The starting design was a 94-residue minibinder that lay with two of its helices against the target, a DUF2190 domain-containing protein.

Target sequence: MAVGDIKGEEAIVQVLTAGAAVAKGDVVHLESDGKWDPVVATDKGKFAVAIEAASGDAVEFRAVVWGRVEVTATAATIAAWQNVIAGSTGKIAKAVDMVALDAPASYAEAGVQTELDKIQDPRIFVGTVTEAFGSGATGTLWVGLVA

Starting binder sequence: QSEREMALAFQMMNRVVNAMDKLYKKMGLSPDSEKDRKKVERLVGKYFRRKLSEEEIDNLFDRLDEIEENGLVPEDGRDRFERNKKRVRRVFGR

Folding the sequences together gives this model.
């Protein structure tokens, strides 16, 4: 199986407009200008996975906006059925640790609620992986599957 | 579709478990301490109850039971799934 291959029968495919070069299998992110670029690690909002390449800005390409598709992970293992976030250059990444929760046990309840929002905001999630990924490996992502 | 609903329930369970595990680690609390366990479960329960109705919580467990009954949990993850489902039941008082 190759990155960008649809896995299963339920995928919702749309034609998107690229804002930069897109490779088949890239996770892409909707930018403020209405175009879609390969993700970078801080992206959040709307995501899709390219099922064909786009050579550059303003080029149309087909992408899965919801459904199962083969993608590449950054260098980290990811257990099956884990939520994933945007990684480097069109890849998914393991959800980051709560760095802001290095706080002492005296954290006030409201402060803990605020810190949980940082790692549980559904807009950071690209979707859910349906199998375990080895470091830097490929595998199946259910893009858009965010509770 | 039923498959979609089960997948969303699986995701929600994993999110609740991840929240608990992160709090234990980042707050220096131990799941072996009843006091710490009750604190983490209360904090996580309060967080997710702002997002989920009682009906949605009940539906969550109905879907998790359905996943287990339909054999959709890989055998190498079945014990972990069962443990995590029990942990999440404690968070929501189910």
């Amino acid at each position: 199986m190759a990155v960008g291959d649809i896995k299963g029968e339920e995928a919702i495919v749309q034609v998107l407009t690229a804002g930069a070069a897109v490779a088949k299998g890239d996770v892409v992110h909707l930018e403020s200008d209405g175009k879609w670029d390969p993700v970078v690690a801080t992206d959040k909002g709307k995501f899709a996975v390219a099922i064909e390449a786009a050579s550059g800005d303003a080029v149309e390409f087909r992408a899965v906006v919801w459904g199962r598709v083969e993608v590449t992970a950054t260098a980290a293992t990811i257990a099956a059925w884990q939520n994933v976030i945007a990684g480097s250059t069109g890849k998914i990444a393991k959800a980051v640790d709560m760095v802001a929760l290095d706080a002492p046990a005296s954290y006030a309840e409201a402060g803990v609620q605020t810190e949980l929002d940082k790692i549980q905001d559904p807009r950071i999630f690209v979707g859910t992986v349906t199998e375990a990924f080895g470091s830097g490996a490929t595998g199946t992502l259910w893009v858009g599957l965010v509770a | 579709q039923s498959e979609r609903e089960m997948a969303l329930a699986f995701q929600m369970m994993n999110r609740v478990v991840n929240a608990m595990d992160k709090l234990y680690k980042k707050m220096g609390l131990s799941p072996d301490s009843e006091k710490d366990r009750k604190k983490v479960e209360r904090l996580v329960g309060k967080y997710f109850r702002r997002k989920l109705s009682e009906e949605e919580i009940d539906n969550l467990f109905d879907r998790l039971d359905e996943i287990e009954e339909n054999g959709l949990v890989p055998e190498d993850g079945r014990d972990r799934f069962e443990r995590n489902k029990k942990r999440v039941r404690r968070v929501f008082g189910r």

Nothing was tested at the bench, and every structure and effect on binding described here was computed.

The binder's first helix made most of the contacts. Its Glu3 formed a salt bridge with target Arg68, its Ala7 and Phe10 rested on target Trp81, and its Gln11 and Arg15 made hydrogen bonds that included the target's C-terminal residue, Ala147. The second helix, bearing Leu43, Lys46 and Tyr47, met a target helix running through Glu109, Val112, Gln113, Leu116 and Asp117. Each mutant was built on the current lead, initially this design, and compared with it.

The first mutant changed arginine 15 to phenylalanine and leucine 43 to isoleucine; predicted binding was greatly diminished. Binder Arg15 had hydrogen-bonded to target Gln120 and the Ala147 backbone, while Leu43 had touched target Glu109 and Val112. The mutant could not be placed reliably. A phenyl ring cannot supply arginine's hydrogen bonds, a plausible cause, although either replacement could have contributed.

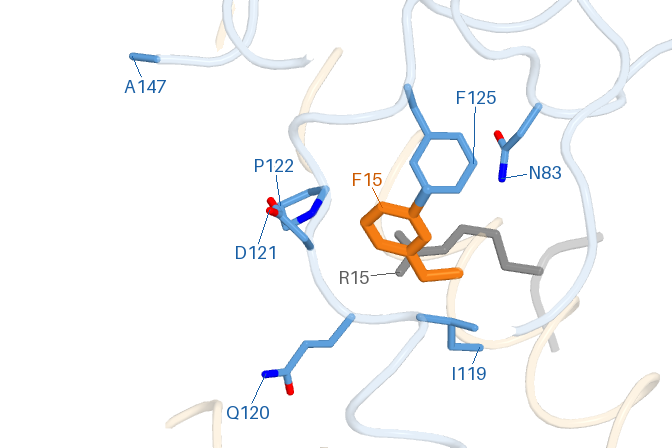
Arginine 15 to phenylalanine near target Asn83, Gln120 and Ala147, with the old side chain gray, the new one orange and target residues blue. The close-ups each come from a single predicted structure, whose polar contacts are dashed; the text follows the consensus of the predictions, so the two can differ.

The next mutant took alanine 19 to serine and lysine 22 to glutamine; predicted affinity increased. Binder Ala19 had only grazed target Leu116 and Gln120, whereas serine hydrogen-bonded to Gln120. Gln22 exchanged lysine's salt bridge with target Asp97 for a hydrogen bond and stayed against Ile119. Neutral polar groups seemed to suit this patch, though neither could take sole credit. This mutant became the current lead.

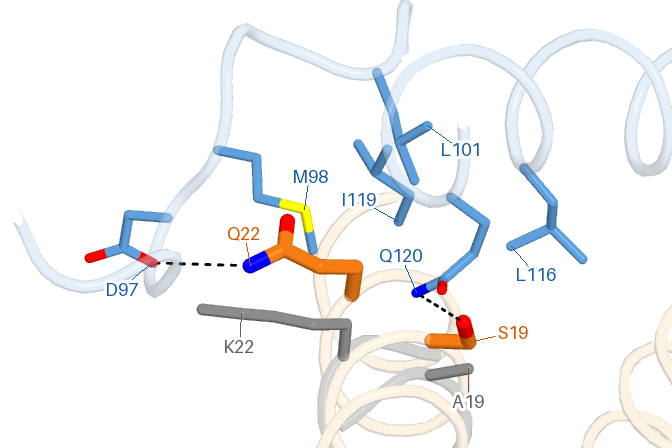
Alanine 19 to serine and lysine 22 to glutamine near target Asp97, Ile119 and Gln120.

The binder with serine 19 to phenylalanine was expected to bind far less avidly than the lead. The hydroxyl that had bonded to target Gln120 was gone, and no dependable pose emerged. Since alanine had also lacked that hydroxyl, the likelier problem was too little room for a ring.

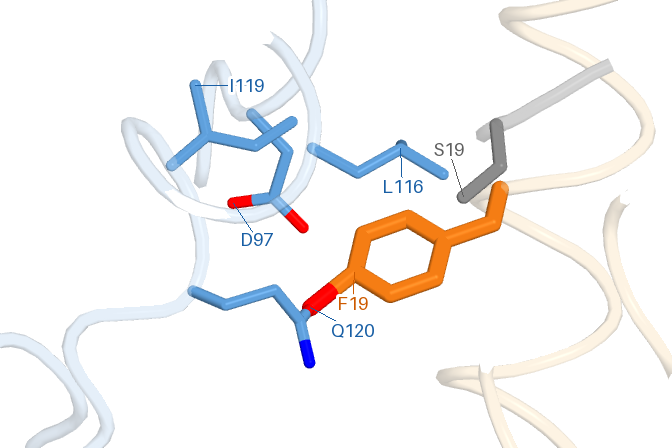
Serine 19 to phenylalanine near target Leu116, Ile119 and Gln120.

The model estimated that serine 19 to alanine with tyrosine 47 to histidine left binding about unchanged. Ala19 gave up the hydrogen bond to target Gln120. His47 still lay against target Leu116, Asp117 and Gln120, but lost tyrosine's Gln113 contact and its hydrogen bond to Asp117. A small residue at 19 and a ring at 47 apparently sufficed. The lead was kept.

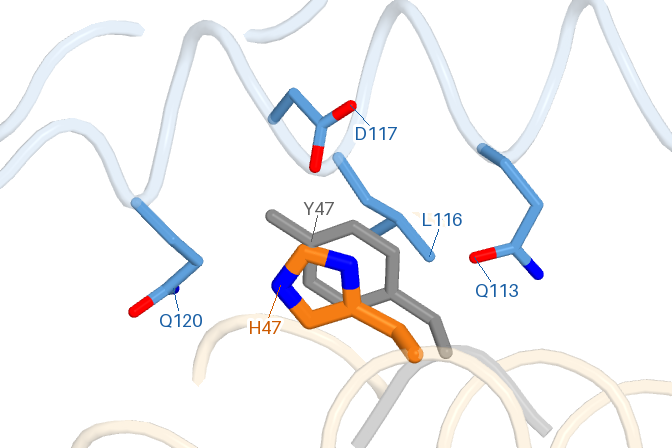
Tyrosine 47 to histidine near target Gln113, Leu116, Asp117 and Gln120.

For the mutant with asparagine 18 to phenylalanine and serine 19 to leucine, expected binding was much weaker. Binder Asn18 had only brushed target Val96, Ile119 and Gln120, and Ser19 had bonded to Gln120. The model found no convincing placement, consistent with crowding at 19, though the ring at 18 may have shared the blame.

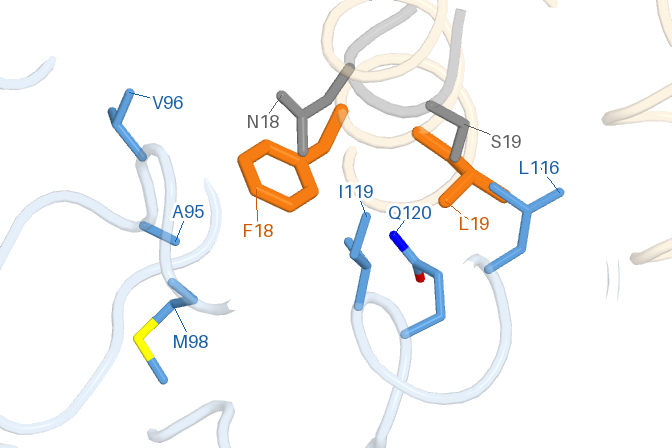
Asparagine 18 to phenylalanine and serine 19 to leucine near target Val96, Ile119 and Gln120.

Per the model, phenylalanine 10 to glutamine probably boosted affinity greatly. Phenylalanine had rested on target Trp81, whereas glutamine made no lasting contact, and the binder shifted. Its Ala7 left Trp81, its Glu3 traded target Arg68 for Trp66, and its Arg4 gained hydrogen bonds to the backbone of target Gly45 and Phe125. Removing a hydrophobic contact may thus have released the helix into a better position. This mutant became the lead.

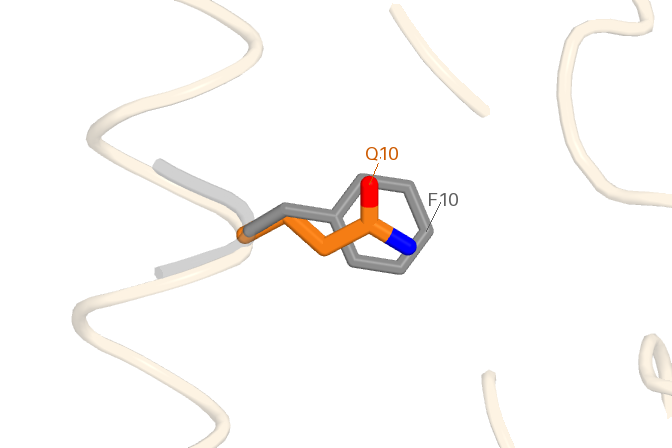
Phenylalanine 10 to glutamine, with the old binder laid onto the new pose and no target residue close enough to draw.

Another mutant changed arginine 4 to lysine and lysine 51 to aspartate; predicted binding fell steeply. Lys4 lay on target Trp66 and Trp142 without arginine's backbone bonds, and position 51 lost its own backbone's bond to target Arg123. Earlier contacts returned, including binder Ala7 on target Trp81. Lysine keeps the charge but perhaps cannot bridge two carbonyls as arginine's branched tip can; the charge reversal at 51 may also have mattered.

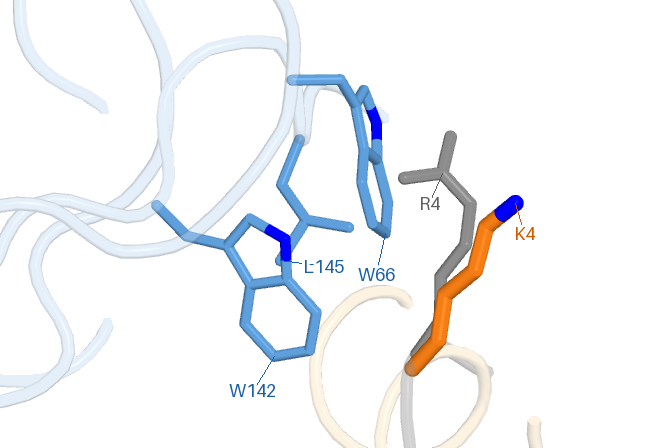
Arginine 4 to lysine near target Trp66, Trp142 and Leu145.

A mutant took alanine 7 to isoleucine and glutamine 22 to tyrosine; computed affinity decreased sharply. Ala7 had just reached target Val146, but isoleucine settled on Trp81. Position 22 moved from target Leu101 to Val96, Glu115 and Ile119. The binder shifted and lost its Arg4 backbone bonds, so the added bulk at either site may have favored a poorer pose.

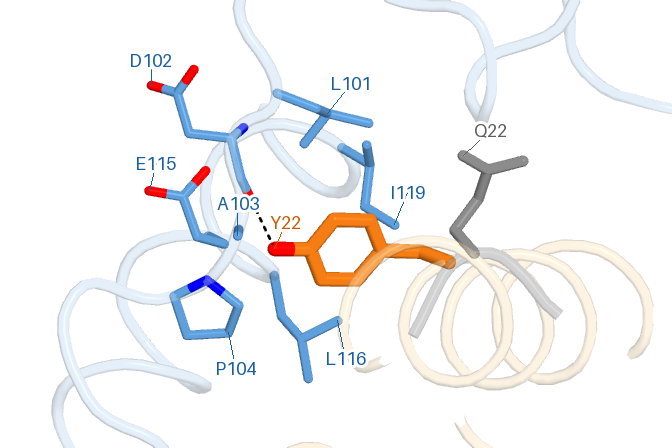
Glutamine 22 to tyrosine near target Leu101, Glu115 and Ile119.

The binder with glutamine 22 to glutamate and leucine 43 to phenylalanine was predicted to bind more avidly than the lead. Glu22 still touched target Leu101. Phe43, like leucine, lay against target Glu109 and Val112 and bonded through its backbone to Gln113. The ring might have covered that surface more fully, but the unchanged contacts did not explain the gain. Both replacements were carried forward.

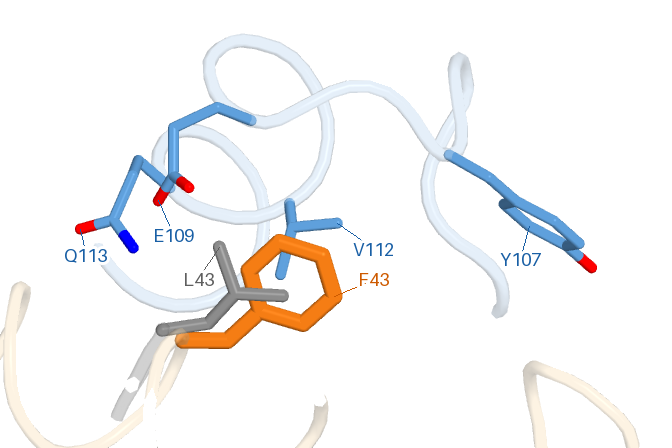
Leucine 43 to phenylalanine near target Tyr107, Glu109, Val112 and Gln113.

The model estimated that alanine 7 to phenylalanine severely diminished binding. Alanine had fitted against target Val146, whereas the ring lay on Trp81 and Leu145. The binder moved, and its Arg4 lost the bonds to target Gly45 and Phe125. This lone replacement suggested that position 7 had to stay small to preserve the lead's pose.

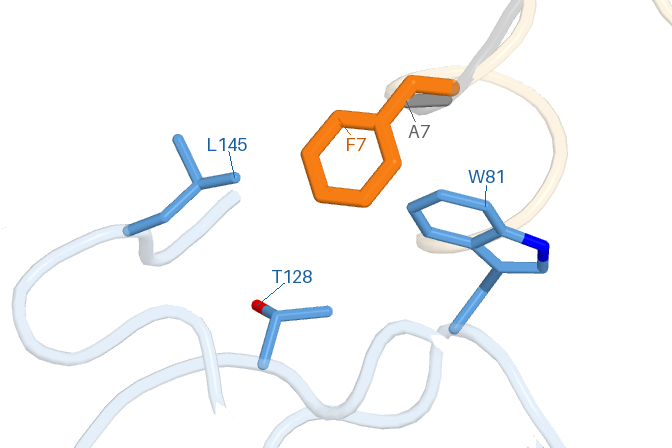
Alanine 7 to phenylalanine near target Trp81, Thr128 and Leu145.

For the mutant with glutamine 11 to tyrosine and glutamate 22 to valine, binding was expected to be far weaker. Gln11 had touched target Pro122 and hydrogen-bonded to the Ala147 backbone, while tyrosine met only Val146. Position 22 left target Leu101 for Val96 and Ile119, and binder Arg4 again lost its backbone bonds as the pose changed. Losing glutamine's slender polar side chain was one possible cause, but it was not tested alone.

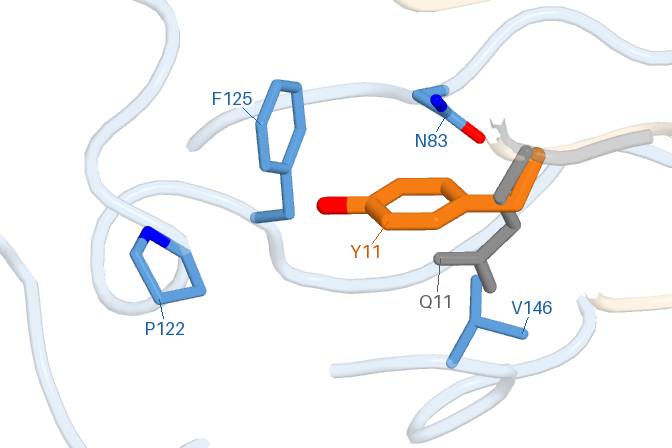
Glutamine 11 to tyrosine near target Asn83, Pro122 and Val146.

Per the model, tyrosine 47 to aspartate probably lowered affinity greatly. Tyrosine had covered target Leu116, Asp117 and Ile119 and bonded to the Leu116 backbone. Aspartate still touched Leu116 and bonded to Gln113, but brought its negative charge close to Asp117, and the binder shifted. Repulsion and the missing ring were likely causes, which fitted the earlier tolerance of histidine.

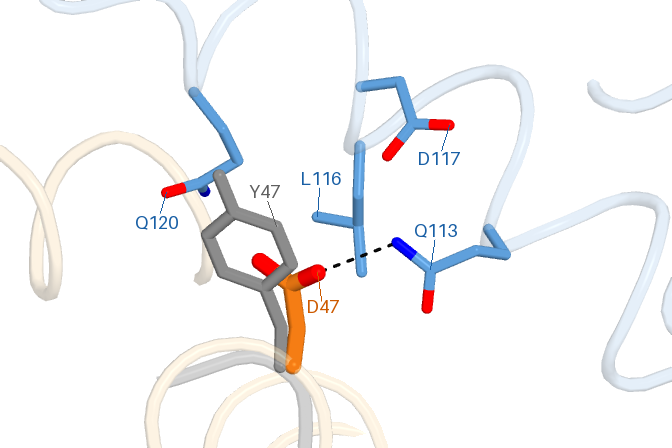
Tyrosine 47 to aspartate near target Gln113, Leu116 and Asp117.

A further mutant changed arginine 15 to leucine and phenylalanine 48 to leucine; modelled binding was much diminished. Arg15 had stretched along target Met98, Ile119 and Pro122 and bonded to both the side chain and backbone of Gln120. Phe48 had also rested on Ile119. No reliable complex emerged, perhaps because leucine offered neither arginine's polar tip nor phenylalanine's broad face.

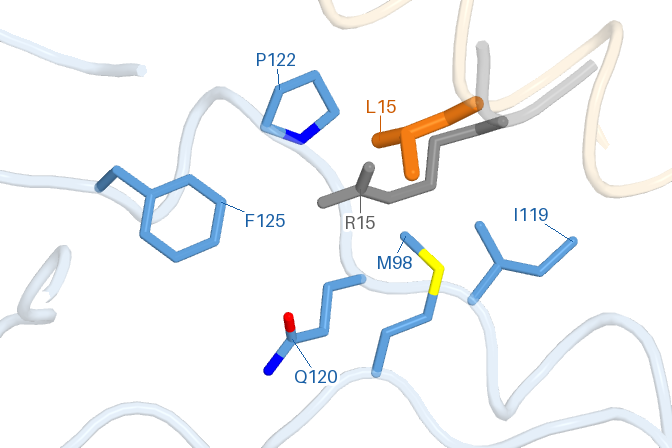
Arginine 15 to leucine near target Met98, Ile119, Gln120 and Pro122.

The next mutant took phenylalanine 43 to tyrosine and tyrosine 47 to arginine; predicted affinity decreased steeply. The original rings had covered the target helix at Val112 and Leu116, and without them the pose was uncertain. Arginine might have paired with target Asp117, but opposite charge was apparently not enough, unless the added hydroxyl at 43 was responsible.

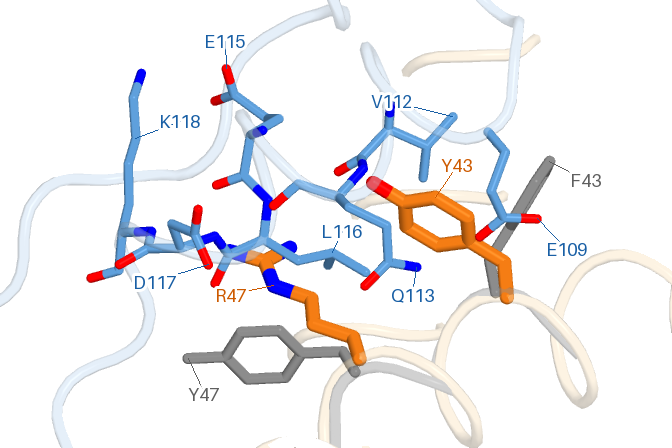
Phenylalanine 43 to tyrosine and tyrosine 47 to arginine near target Val112, Leu116 and Asp117.

The binder with alanine 7 to tryptophan and arginine 15 to phenylalanine was expected to bind much less avidly. It put a large ring where alanine had met target Val146 and removed the side chain that bonded to target Gln120. The model could not settle on a pose, and either replacement could plausibly account for that.

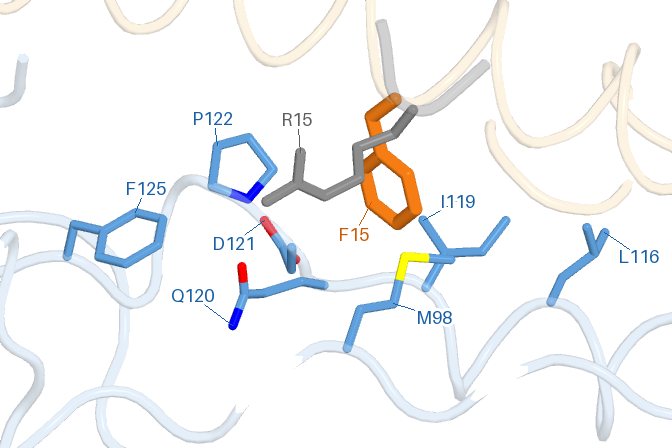
Arginine 15 to phenylalanine near target Leu116, Ile119, Gln120 and Pro122.

The model estimated that arginine 4 to leucine with arginine 15 to phenylalanine greatly diminished binding. These arginines had bonded to the target backbone, Arg4 at Gly45 and Phe125 and Arg15 at Gln120. Neither hydrophobic side chain could do so, which may explain why no trustworthy placement was found.

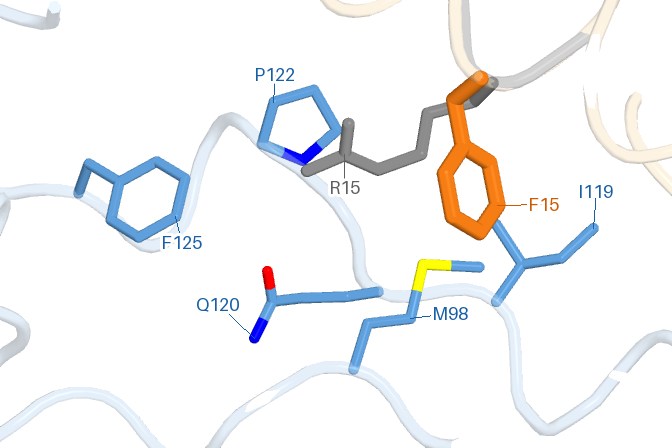
Arginine 15 to phenylalanine near target Met98, Gln120, Pro122 and Phe125.

The best design overall therefore combined phenylalanine 10 to glutamine, alanine 19 to serine, lysine 22 to glutamate and leucine 43 to phenylalanine. Its interface was modelled confidently, and its predicted binding was far stronger than the starting design's.

Final binder sequence: QSEREMALAQQMMNRVVNSMDELYKKMGLSPDSEKDRKKVERFVGKYFRRKLSEEEIDNLFDRLDEIEENGLVPEDGRDRFERNKKRVRRVFGR

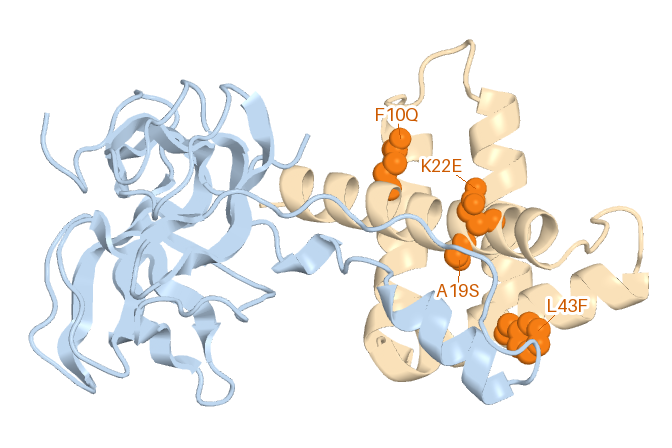
The whole final complex, with the target pale blue, the binder pale orange and side chains that differ from the start as orange spheres.

On the binder's first helix, the predictions favored polar side chains that reached the target backbone: Arg4 to Gly45 and Phe125, Gln11 to Ala147, and Arg15 to Gln120. These were only ever replaced in pairs of changes, so their individual importance remained an inference. Small residues were favored at binder positions 7 and 19, glutamine over phenylalanine at 10, and glutamate at 22 in company with Phe43.

On the second helix, the favored design set Phe43 against target Val112, Tyr47 against Leu116 and Phe48 against Ile119. Salt bridges bordered these rings, from binder Arg42 to target Glu109 and from binder Arg50 to target Asp117, though neither was tested. The predictions argued against bulk at 7 or 19, hydrophobic replacements for Arg4 and Arg15, an acidic residue at 47, and greasy side chains that drew the first helix toward target Trp81.